# Substitutions in a minibinder against GTP pyrophosphokinase

Target, GTP pyrophosphokinase: MSTLERAIAVAARAHEGQHDKGGAAYILHPLRVMLRVTTPEQRIVAVLHDVLEDSPMTLSDLAREGFALKILAAVQALSRRDDESYEAFVVRVGDDPLARVVKLADLADNSDLSRISIPSPEDIARLARYQQASAYLQALA

Starting binder: MMTEDERLERKIRYFERFIRYVEERPRRDPGFGGADELHRLLVRLLEAIDRDDDEAIEEILAPR

Predicted starting complex, target first:
């Protein structure tokens, strides 16, 4: 089993039983993000990017699965801290070149209106925040 | 002769087909069991790819 296939298996277990806002299996989101990026490292990070935030798995658990330190650092960077503003989080993500690329893909998938019937005011505010984050990260290129 | 990059891209295309298949499935089959059935299908696909079983892969990804 390749490292990418191992990452997909880990993410599938971590997100088992989780649903997005539309009722679809949550694992589809990391897979779509993986398809938006190009290098093997980017794809592994994309698949794992919500595992620390959305499951009981820890960074130590991911290390035991054999993922490289570069992968672990990027996944950790993509996990927002409890006392961290969204703006501070985005700046910190931008400081990791691997996390930055994956976050741009994540924002693109989260901004896809085709999966939203009628956006609420909360949806519109969230999309504006995502657009600002994307502009910031793109300017760092 | 296929490079390591080409082998990886072939596997990526299997996951792309999987996503498309699953996202279209609720419109075609409203009785589809949702997240639990999708999870089991993904595990079956990963196992088929790991053993290089092209017939199993195509059976999993075939339209129904």
């Amino acid at each position: 089993m390749s490292t990418l296939e191992r990452a997909i298996a880990v993410a599938a277990r971590a997100h088992e039983g989780q649903h997005d806002k539309g009722g679809a299996a949550y694992i589809l989101h990391p897979l779509r993000v993986m398809l938006r990026v190009t290098t093997p490292e980017q794809r592994i990070v994309a698949v794992l990017h919500d595992v620390l935030e959305d499951s009981p798995m820890t960074l130590s658990d991911l290390a035991r699965e054999g993922f490289a330190l570069k992968i672990l650092a990027a996944v950790q960077a993509l996990s927002r801290r409890d006392d961290e503003s969204y703006e501070a989080f985005v700046v910190r993500v931008g400081d990791d070149p691997l996390a930055r690329v994956v976050k741009l893909a994540d924002l693109a998938d989260n901004s896809d209106l085709s999966r939203i019937s009628i956006p609420s005011p909360e949806d519109i505010a969230r999309l504006a925040r995502y657009q600002q984050a994307s502009a910031y990260l793109q300017a760092l290129a | 002769m296929m490079t390591e990059d080409e082998r990886l891209e072939r596997k990526i295309r299997y996951f792309e087909r999987f996503i498309r298949y699953v996202e279209e499935r609720p419109r075609r089959d409203p009785g589809f069991g949702g997240a639990d059935e999708l999870h089991r299908l993904l595990v079956r696909l990963l196992e088929a790819i790991d053993r290089d079983d092209d017939e199993a892969i195509e059976e999993i990804l075939a339209p129904r």

All structures and changes in binding described here are computed predictions, not laboratory measurements.

## I12->K and F18->L

Both substitutions fall in the binder's first helix, where I12 rests against target M34 and R43, and F18 against target L31. Of the two, the starting design and this variant, the better predicted binder is the starting design by far, so it remains the incumbent.

The variant cannot be placed reliably on the target. A lysine beside target R43 may be repelled, and leucine may cover target L31 less well, but the two effects cannot be separated.

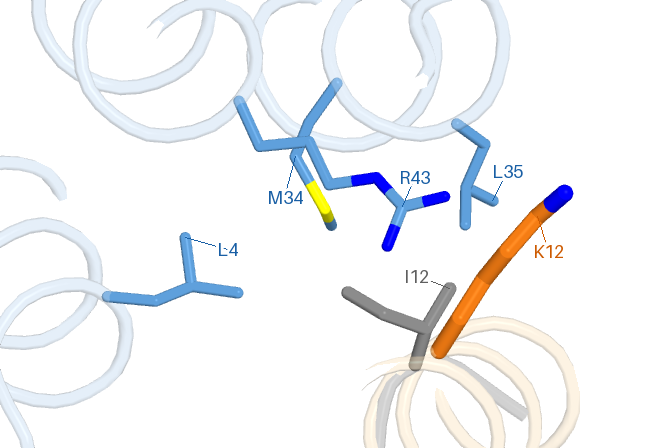
Binder I12->K with target L4, M34, L35 and R43, showing the old side chain in gray, the new one in orange and target residues in blue. The close-ups each come from a single predicted structure, whose polar contacts are dashed; only those that persist from model to model count as bonds in the text.

## L38->Y and L42->Y

In the binder's second helix, L38 touches target A25 and L42 touches target I8. If tyrosine is introduced at both positions, the predicted verdict for binding is severe impairment, and the incumbent stays.

No dependable bound arrangement emerges. One or both of these nonpolar sites may lack room for a large ring with a polar hydroxyl.

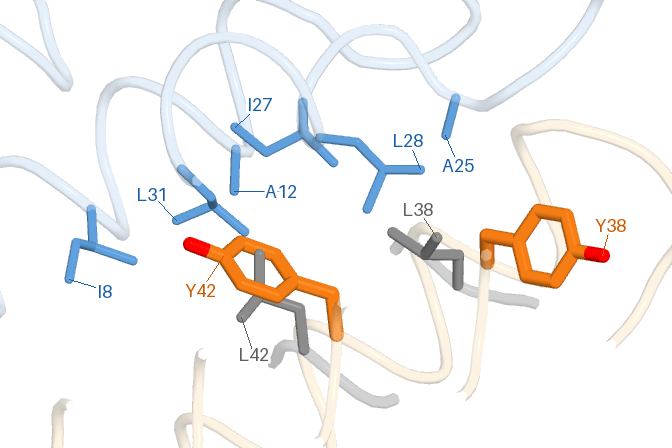
Binder L42->Y and L38->Y with target I8, A12, A25, I27, L28 and L31.

## L8->Y and H39->V

Binder L8, in the first helix, lies against target P40, while H39, in the second, meets target A12, R13 and E16. By prediction, these substitutions leave the binder holding the target much more tightly, and the design becomes the incumbent.

Y8 keeps target P40, adds L4 and R43, and hydrogen-bonds to that arginine. V39 only grazes target A12, E16 and I27, and binder I12 loses target M34. Tyrosine's greater reach and hydrogen bond offer a plausible explanation, although replacing the histidine may also contribute.

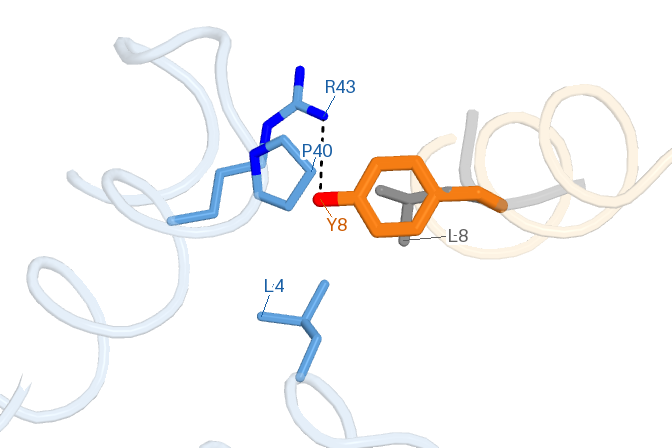
Binder L8->Y with target L4, P40 and R43.

## I12->V and A35->M

Binder I12 now leans on target R43, and A35, in the second helix, on target H19 and A25. Carrying both substitutions, the binder is expected to attach far less firmly, so neither is kept.

The new side chains retain those partners, but binder Y8 loses its hydrogen bond to target R43, and binder D50 lets go of target M1. These losses elsewhere suggest that one or both size changes shift how the binder sits.

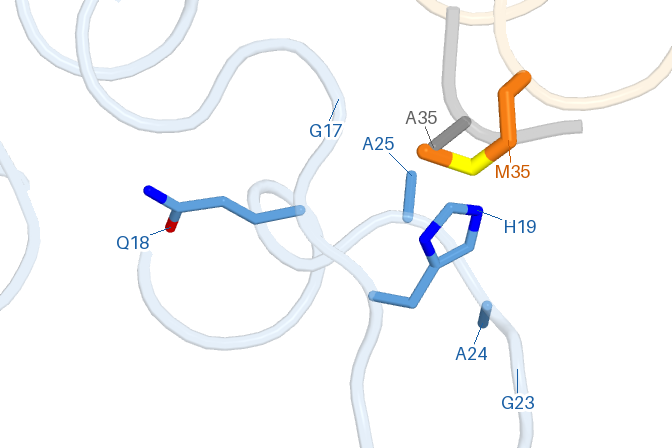
Binder A35->M with target G17, Q18, H19, G23, A24 and A25.

## E9->Q and F15->M

On the binder's first helix, E9 brushes target R43 and F15 covers target I8 and M34. Modelled binding after these substitutions is worse than that of the incumbent, which stays.

Q9 has no lasting contact, while M15 reaches the same residues as the phenylalanine. The cost could come from removing a negative charge near target R43, from trading a rigid ring for a flexible chain, or from both.

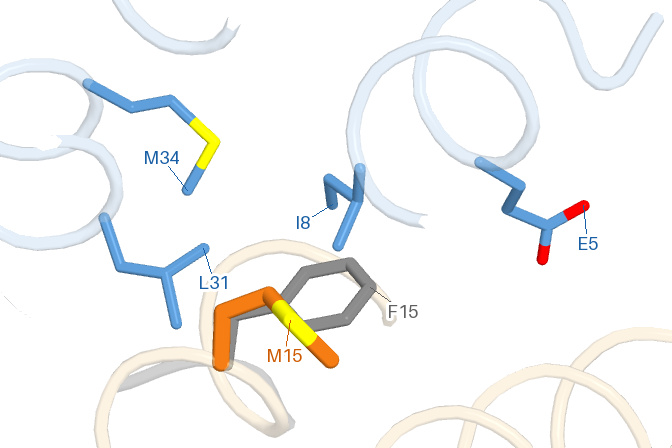
Binder F15->M with target E5, I8, L31 and M34.

## D36->R

D36, in the binder's second helix, sits close to another negative residue, target E16. Between the incumbent and this variant, the better predicted binder is the variant, and R36 is carried forward.

The arginine forms a salt bridge with target E16 and lies against target G17. Turning charge repulsion into attraction is the likely source of the gain.

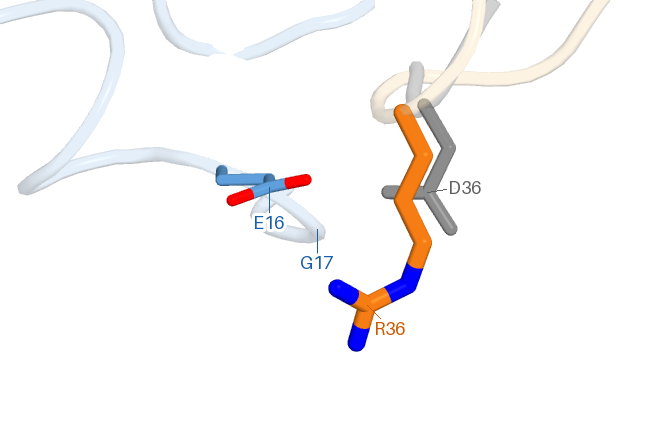
Binder D36->R with target E16 and G17.

## P26->H and A35->P

Binder P26, in the first helix, has no stable target partner, whereas A35 nestles against the target's loop residues G17, H19 and A25. With both substitutions, the computed verdict is essentially no change, and the incumbent stays.

H26 likewise finds no partner. P35 keeps the alanine's contacts and adds target Q18, suggesting that a compact ring fits here without offering much.

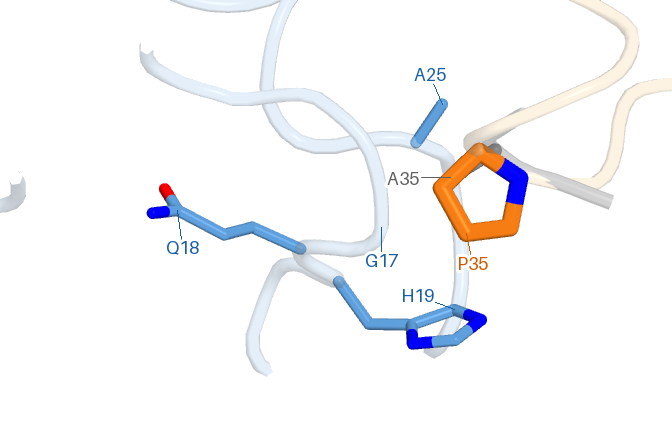
Binder A35->P with target G17, Q18, H19 and A25.

## D50->H

D50, in the binder's second helix, touches target M1 and hydrogen-bonds to its backbone. Histidine is predicted to leave the binder holding on about as tightly, so the incumbent is unchanged.

H50 reproduces both interactions. A backbone hydrogen bond needs no negative charge, which may explain why either side chain serves.

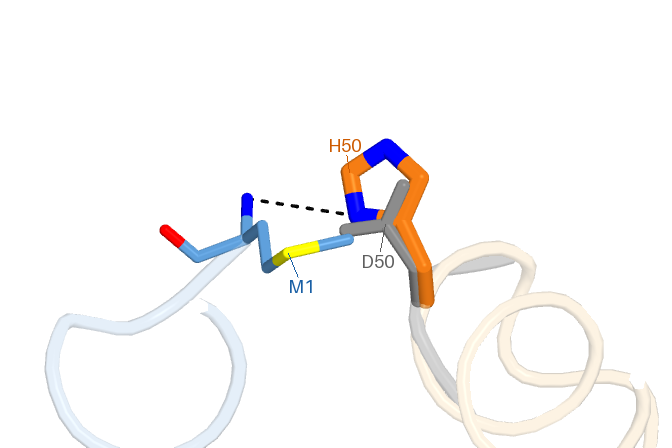
Binder D50->H with target M1.

## I12->V and I49->F

Binder I12 contacts target R43, and I49, in the second helix, just reaches target E5. With this pair, the binder is modelled to attach much less firmly, and the design is dropped.

V12 still meets target R43, and F49 settles against target E5. Elsewhere, binder R36, L42 and D50 lose their packing against target G17, L31 and M1, respectively. Both designs containing V12 fare badly, which casts suspicion on shortening I12, though neither isolates it.

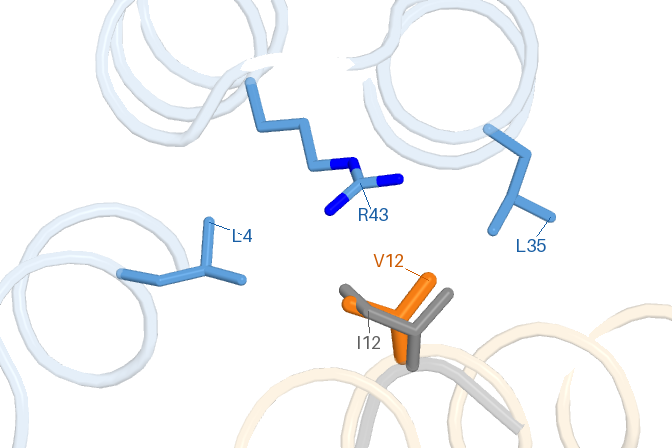
Binder I12->V with target L4, L35 and R43.

## I19->V and A35->P

I19, in the binder's first helix, spans target L31, R32 and L35, and A35 adjoins target G17, H19 and A25. Predicted binding after these substitutions is on par with that of the incumbent, which is retained.

V19 gives up target R32 but keeps both leucines, while P35 again adds target Q18. The leucine contacts may be the more important ones, or a small loss and gain may cancel.

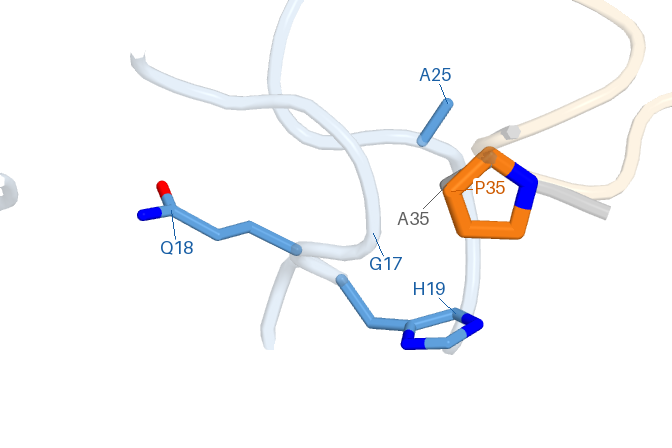
Binder A35->P with target G17, Q18, H19 and A25.

## F15->L

This substitution removes the binder's aromatic ring over target I8 and M34. Of the incumbent and the variant, the incumbent is predicted to bind better, so F15 stays.

L15 keeps both partners, but binder L42 loses target L31, and binder D50 comes near the like charge of target E5. Together with the methionine design, this suggests that phenylalanine fills the patch better than a nonaromatic side chain.

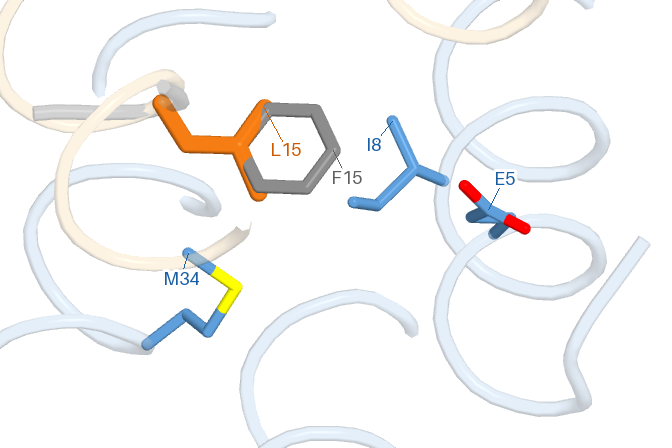
Binder F15->L with target E5, I8 and M34.

## R28->L

Binder R28 lies late in the first helix and makes no persistent contact with the target. If leucine takes its place, the expected result is about the same binding, and the substitution is not adopted.

The leucine does not engage the target either, which probably explains why losing the charge matters so little.

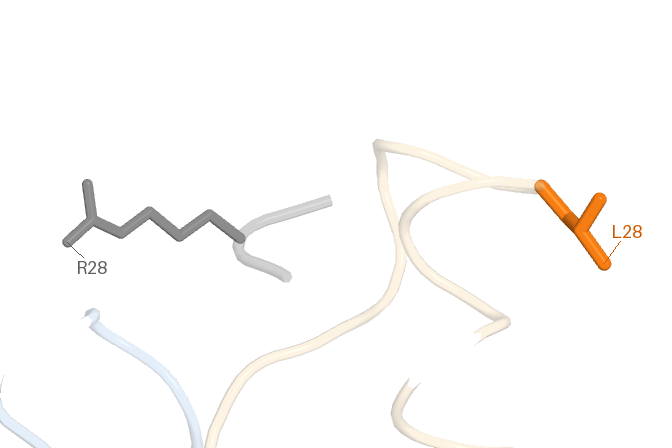
Binder R28->L, with the old binder overlaid on the new pose and no target residue near enough to draw.

## A35->T and L46->F

In the binder's second helix, A35 meets target G17, H19 and A25, and L46 sits against target E5, I8 and A9. The prediction is that these substitutions leave the binder far more loosely bound, and the incumbent stands.

T35 touches only target E16, and F46 only target E5. Binder R36, V39 and L42 lose packing against target G17, E16 and L31, respectively, and binder D50 approaches the negative target E5. Either the branched threonine or the bulky ring could be displacing the helix.

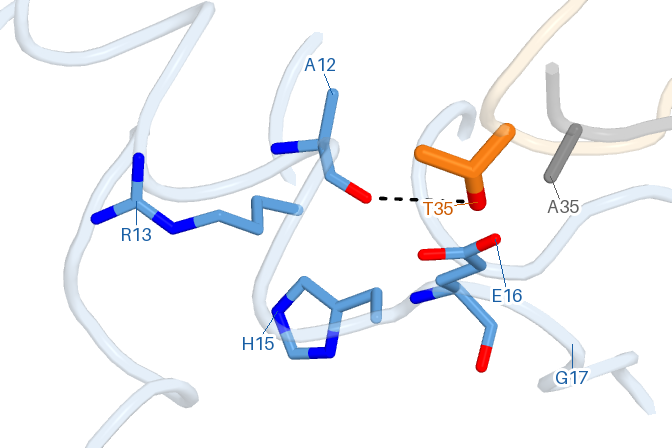
Binder A35->T with target A12, R13, H15, E16 and G17, the old binder overlaid on the new pose.

## L46->Y

Here binder L46 changes alone, at its site against E5, I8 and A9 of a target helix. Carrying tyrosine, the binder is predicted to attach far less firmly, so leucine is kept.

Y46 retains target I8 and A9 and exchanges E5 for M1, while binder K11 gains a hydrogen bond to target S2. These contacts do not explain so large a loss. An aromatic ring may simply fit poorly, which would agree with the F46 design.

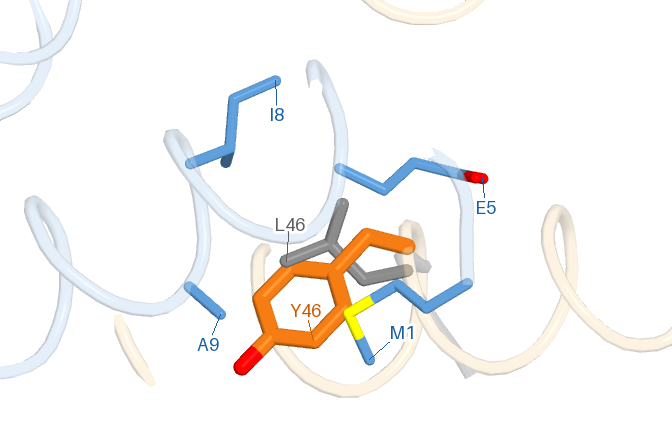
Binder L46->Y with target M1, E5, I8 and A9.

## L38->V and D50->H

Along the binder's second helix, L38 touches target A25, and D50 holds target M1 through packing and a backbone hydrogen bond. Computed binding after these substitutions is better than that of the incumbent, and both are carried forward.

V38 and H50 keep the same partners. Because D50->H alone makes little difference, the gain probably comes from V38, by itself or with H50. The smaller side chain may let the helix settle against the target's loop, where binder A35 now makes a backbone hydrogen bond to target H19.

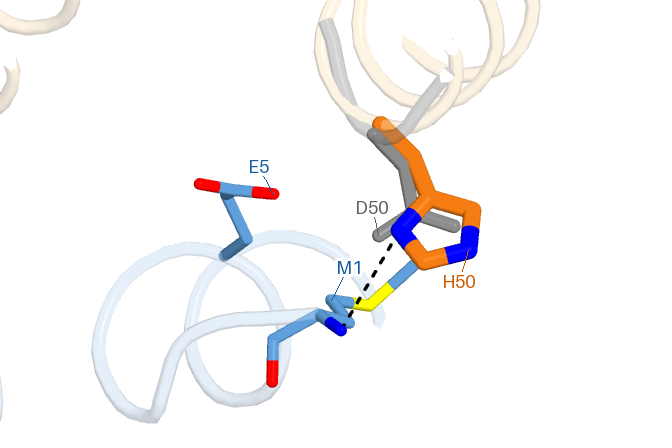
Binder D50->H with target M1 and E5.

## A35->P and V43->F

Binder A35 lies against target G17, H19 and A25, with its backbone bond to H19, while V43, in the same helix, has no regular partner. Of the incumbent and this variant, neither is the clearly better predicted binder, and the incumbent remains.

F43 reaches target A9, A12 and R13, and P35 adds target Q18. However, the backbone bond disappears and binder L42 loses target L31, so gains and losses may balance.

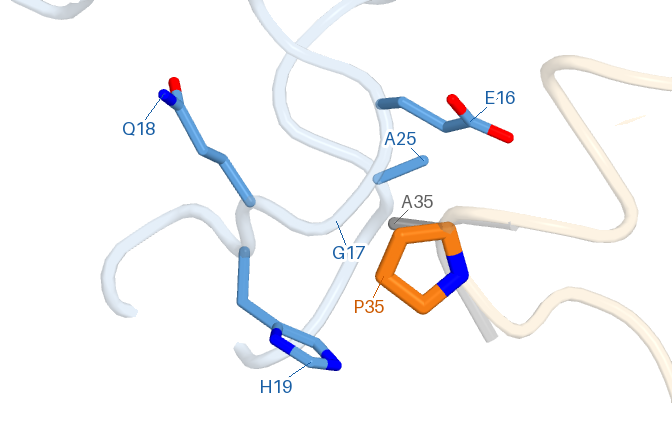
Binder A35->P with target E16, G17, Q18, H19 and A25.

## G34->T and A35->P

G34, in the binder's connecting loop, skims target H19, and neighboring A35 has its contacts with target G17, H19 and A25. If both are replaced, the modelled verdict is no appreciable change, and neither substitution is kept.

T34 makes no sustained contact. P35 adds target Q18 but lacks the backbone bond to H19, as might be expected of a residue without an amide hydrogen. The extra packing may compensate.

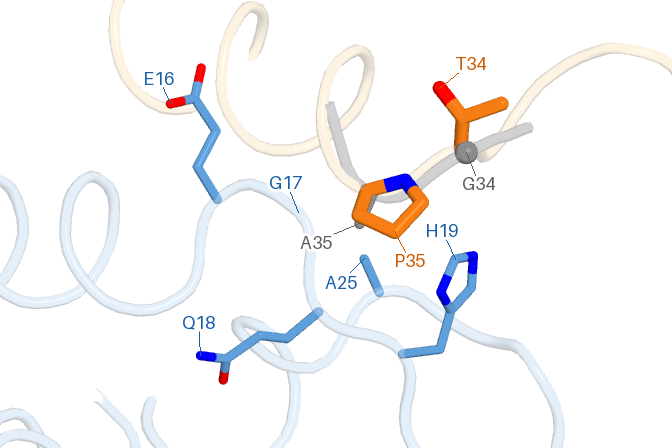
Binder A35->P and G34->T with target E16, G17, Q18, H19 and A25.

## L42->F

L42, in the middle of the binder's second helix, contacts target I8 and L31. Phenylalanine is expected to leave the binder holding the target much less tightly, and the incumbent stays.

F42 keeps both partners, but binder L46 loses target E5 and A9, and binder E9 loses a salt bridge with target R43. The ring probably wedges the surfaces apart, consistent with the design containing Y42.

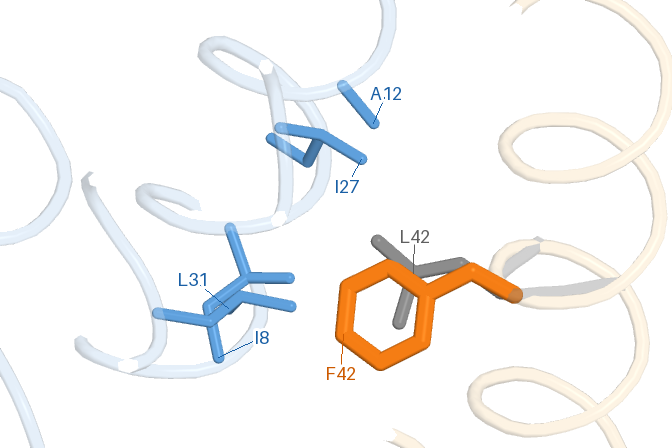
Binder L42->F with target I8, A12, I27 and L31.

## L8->Y, D36->R, L38->V, H39->V and D50->H together

The best design overall carries these five substitutions. It has a confidently modelled interface and is predicted to bind far better than the starting design.

Final binder: MMTEDERYERKIRYFERFIRYVEERPRRDPGFGGAREVVRLLVRLLEAIHRDDDEAIEEILAPR

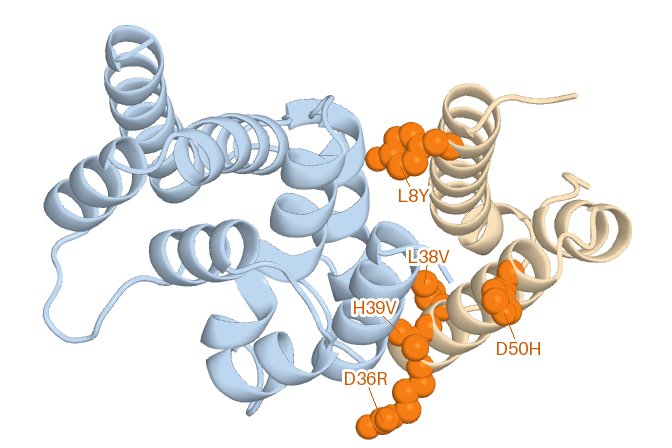
The whole final complex, with the target in pale blue, the binder in pale orange and side chains that differ from the start as orange spheres.

## What the target wants from a binder

The predictions favor a closely fitted nonpolar center. On the binder's first helix, F15 covers target I8 and M34, while F18, I19 and V22 line target L28, L31 and L35. Around target R43, the favored binder set is a hydrogen-bonding tyrosine at 8, an acid at 9 and isoleucine at 12, although none is tested alone.

On the second helix, they favor modest size: alanine or proline at 35, valine at 38 and 39, and leucine at 42 and 46. Position 50 accepts either aspartate or histidine to bond with the backbone of target M1.

Around this center, they favor complementary charges. Binder R36 opposite target E16 is the clearest case, and binder K11 and E23 pair with target E5 and R32.

The predictions argue against aromatic rings at binder positions 42 and 46, an acid at 36 and removal of the ring at 15. Less certainly, because the evidence comes from paired substitutions, they also disfavor valine or lysine at 12, methionine or threonine at 35, and tyrosine at 38.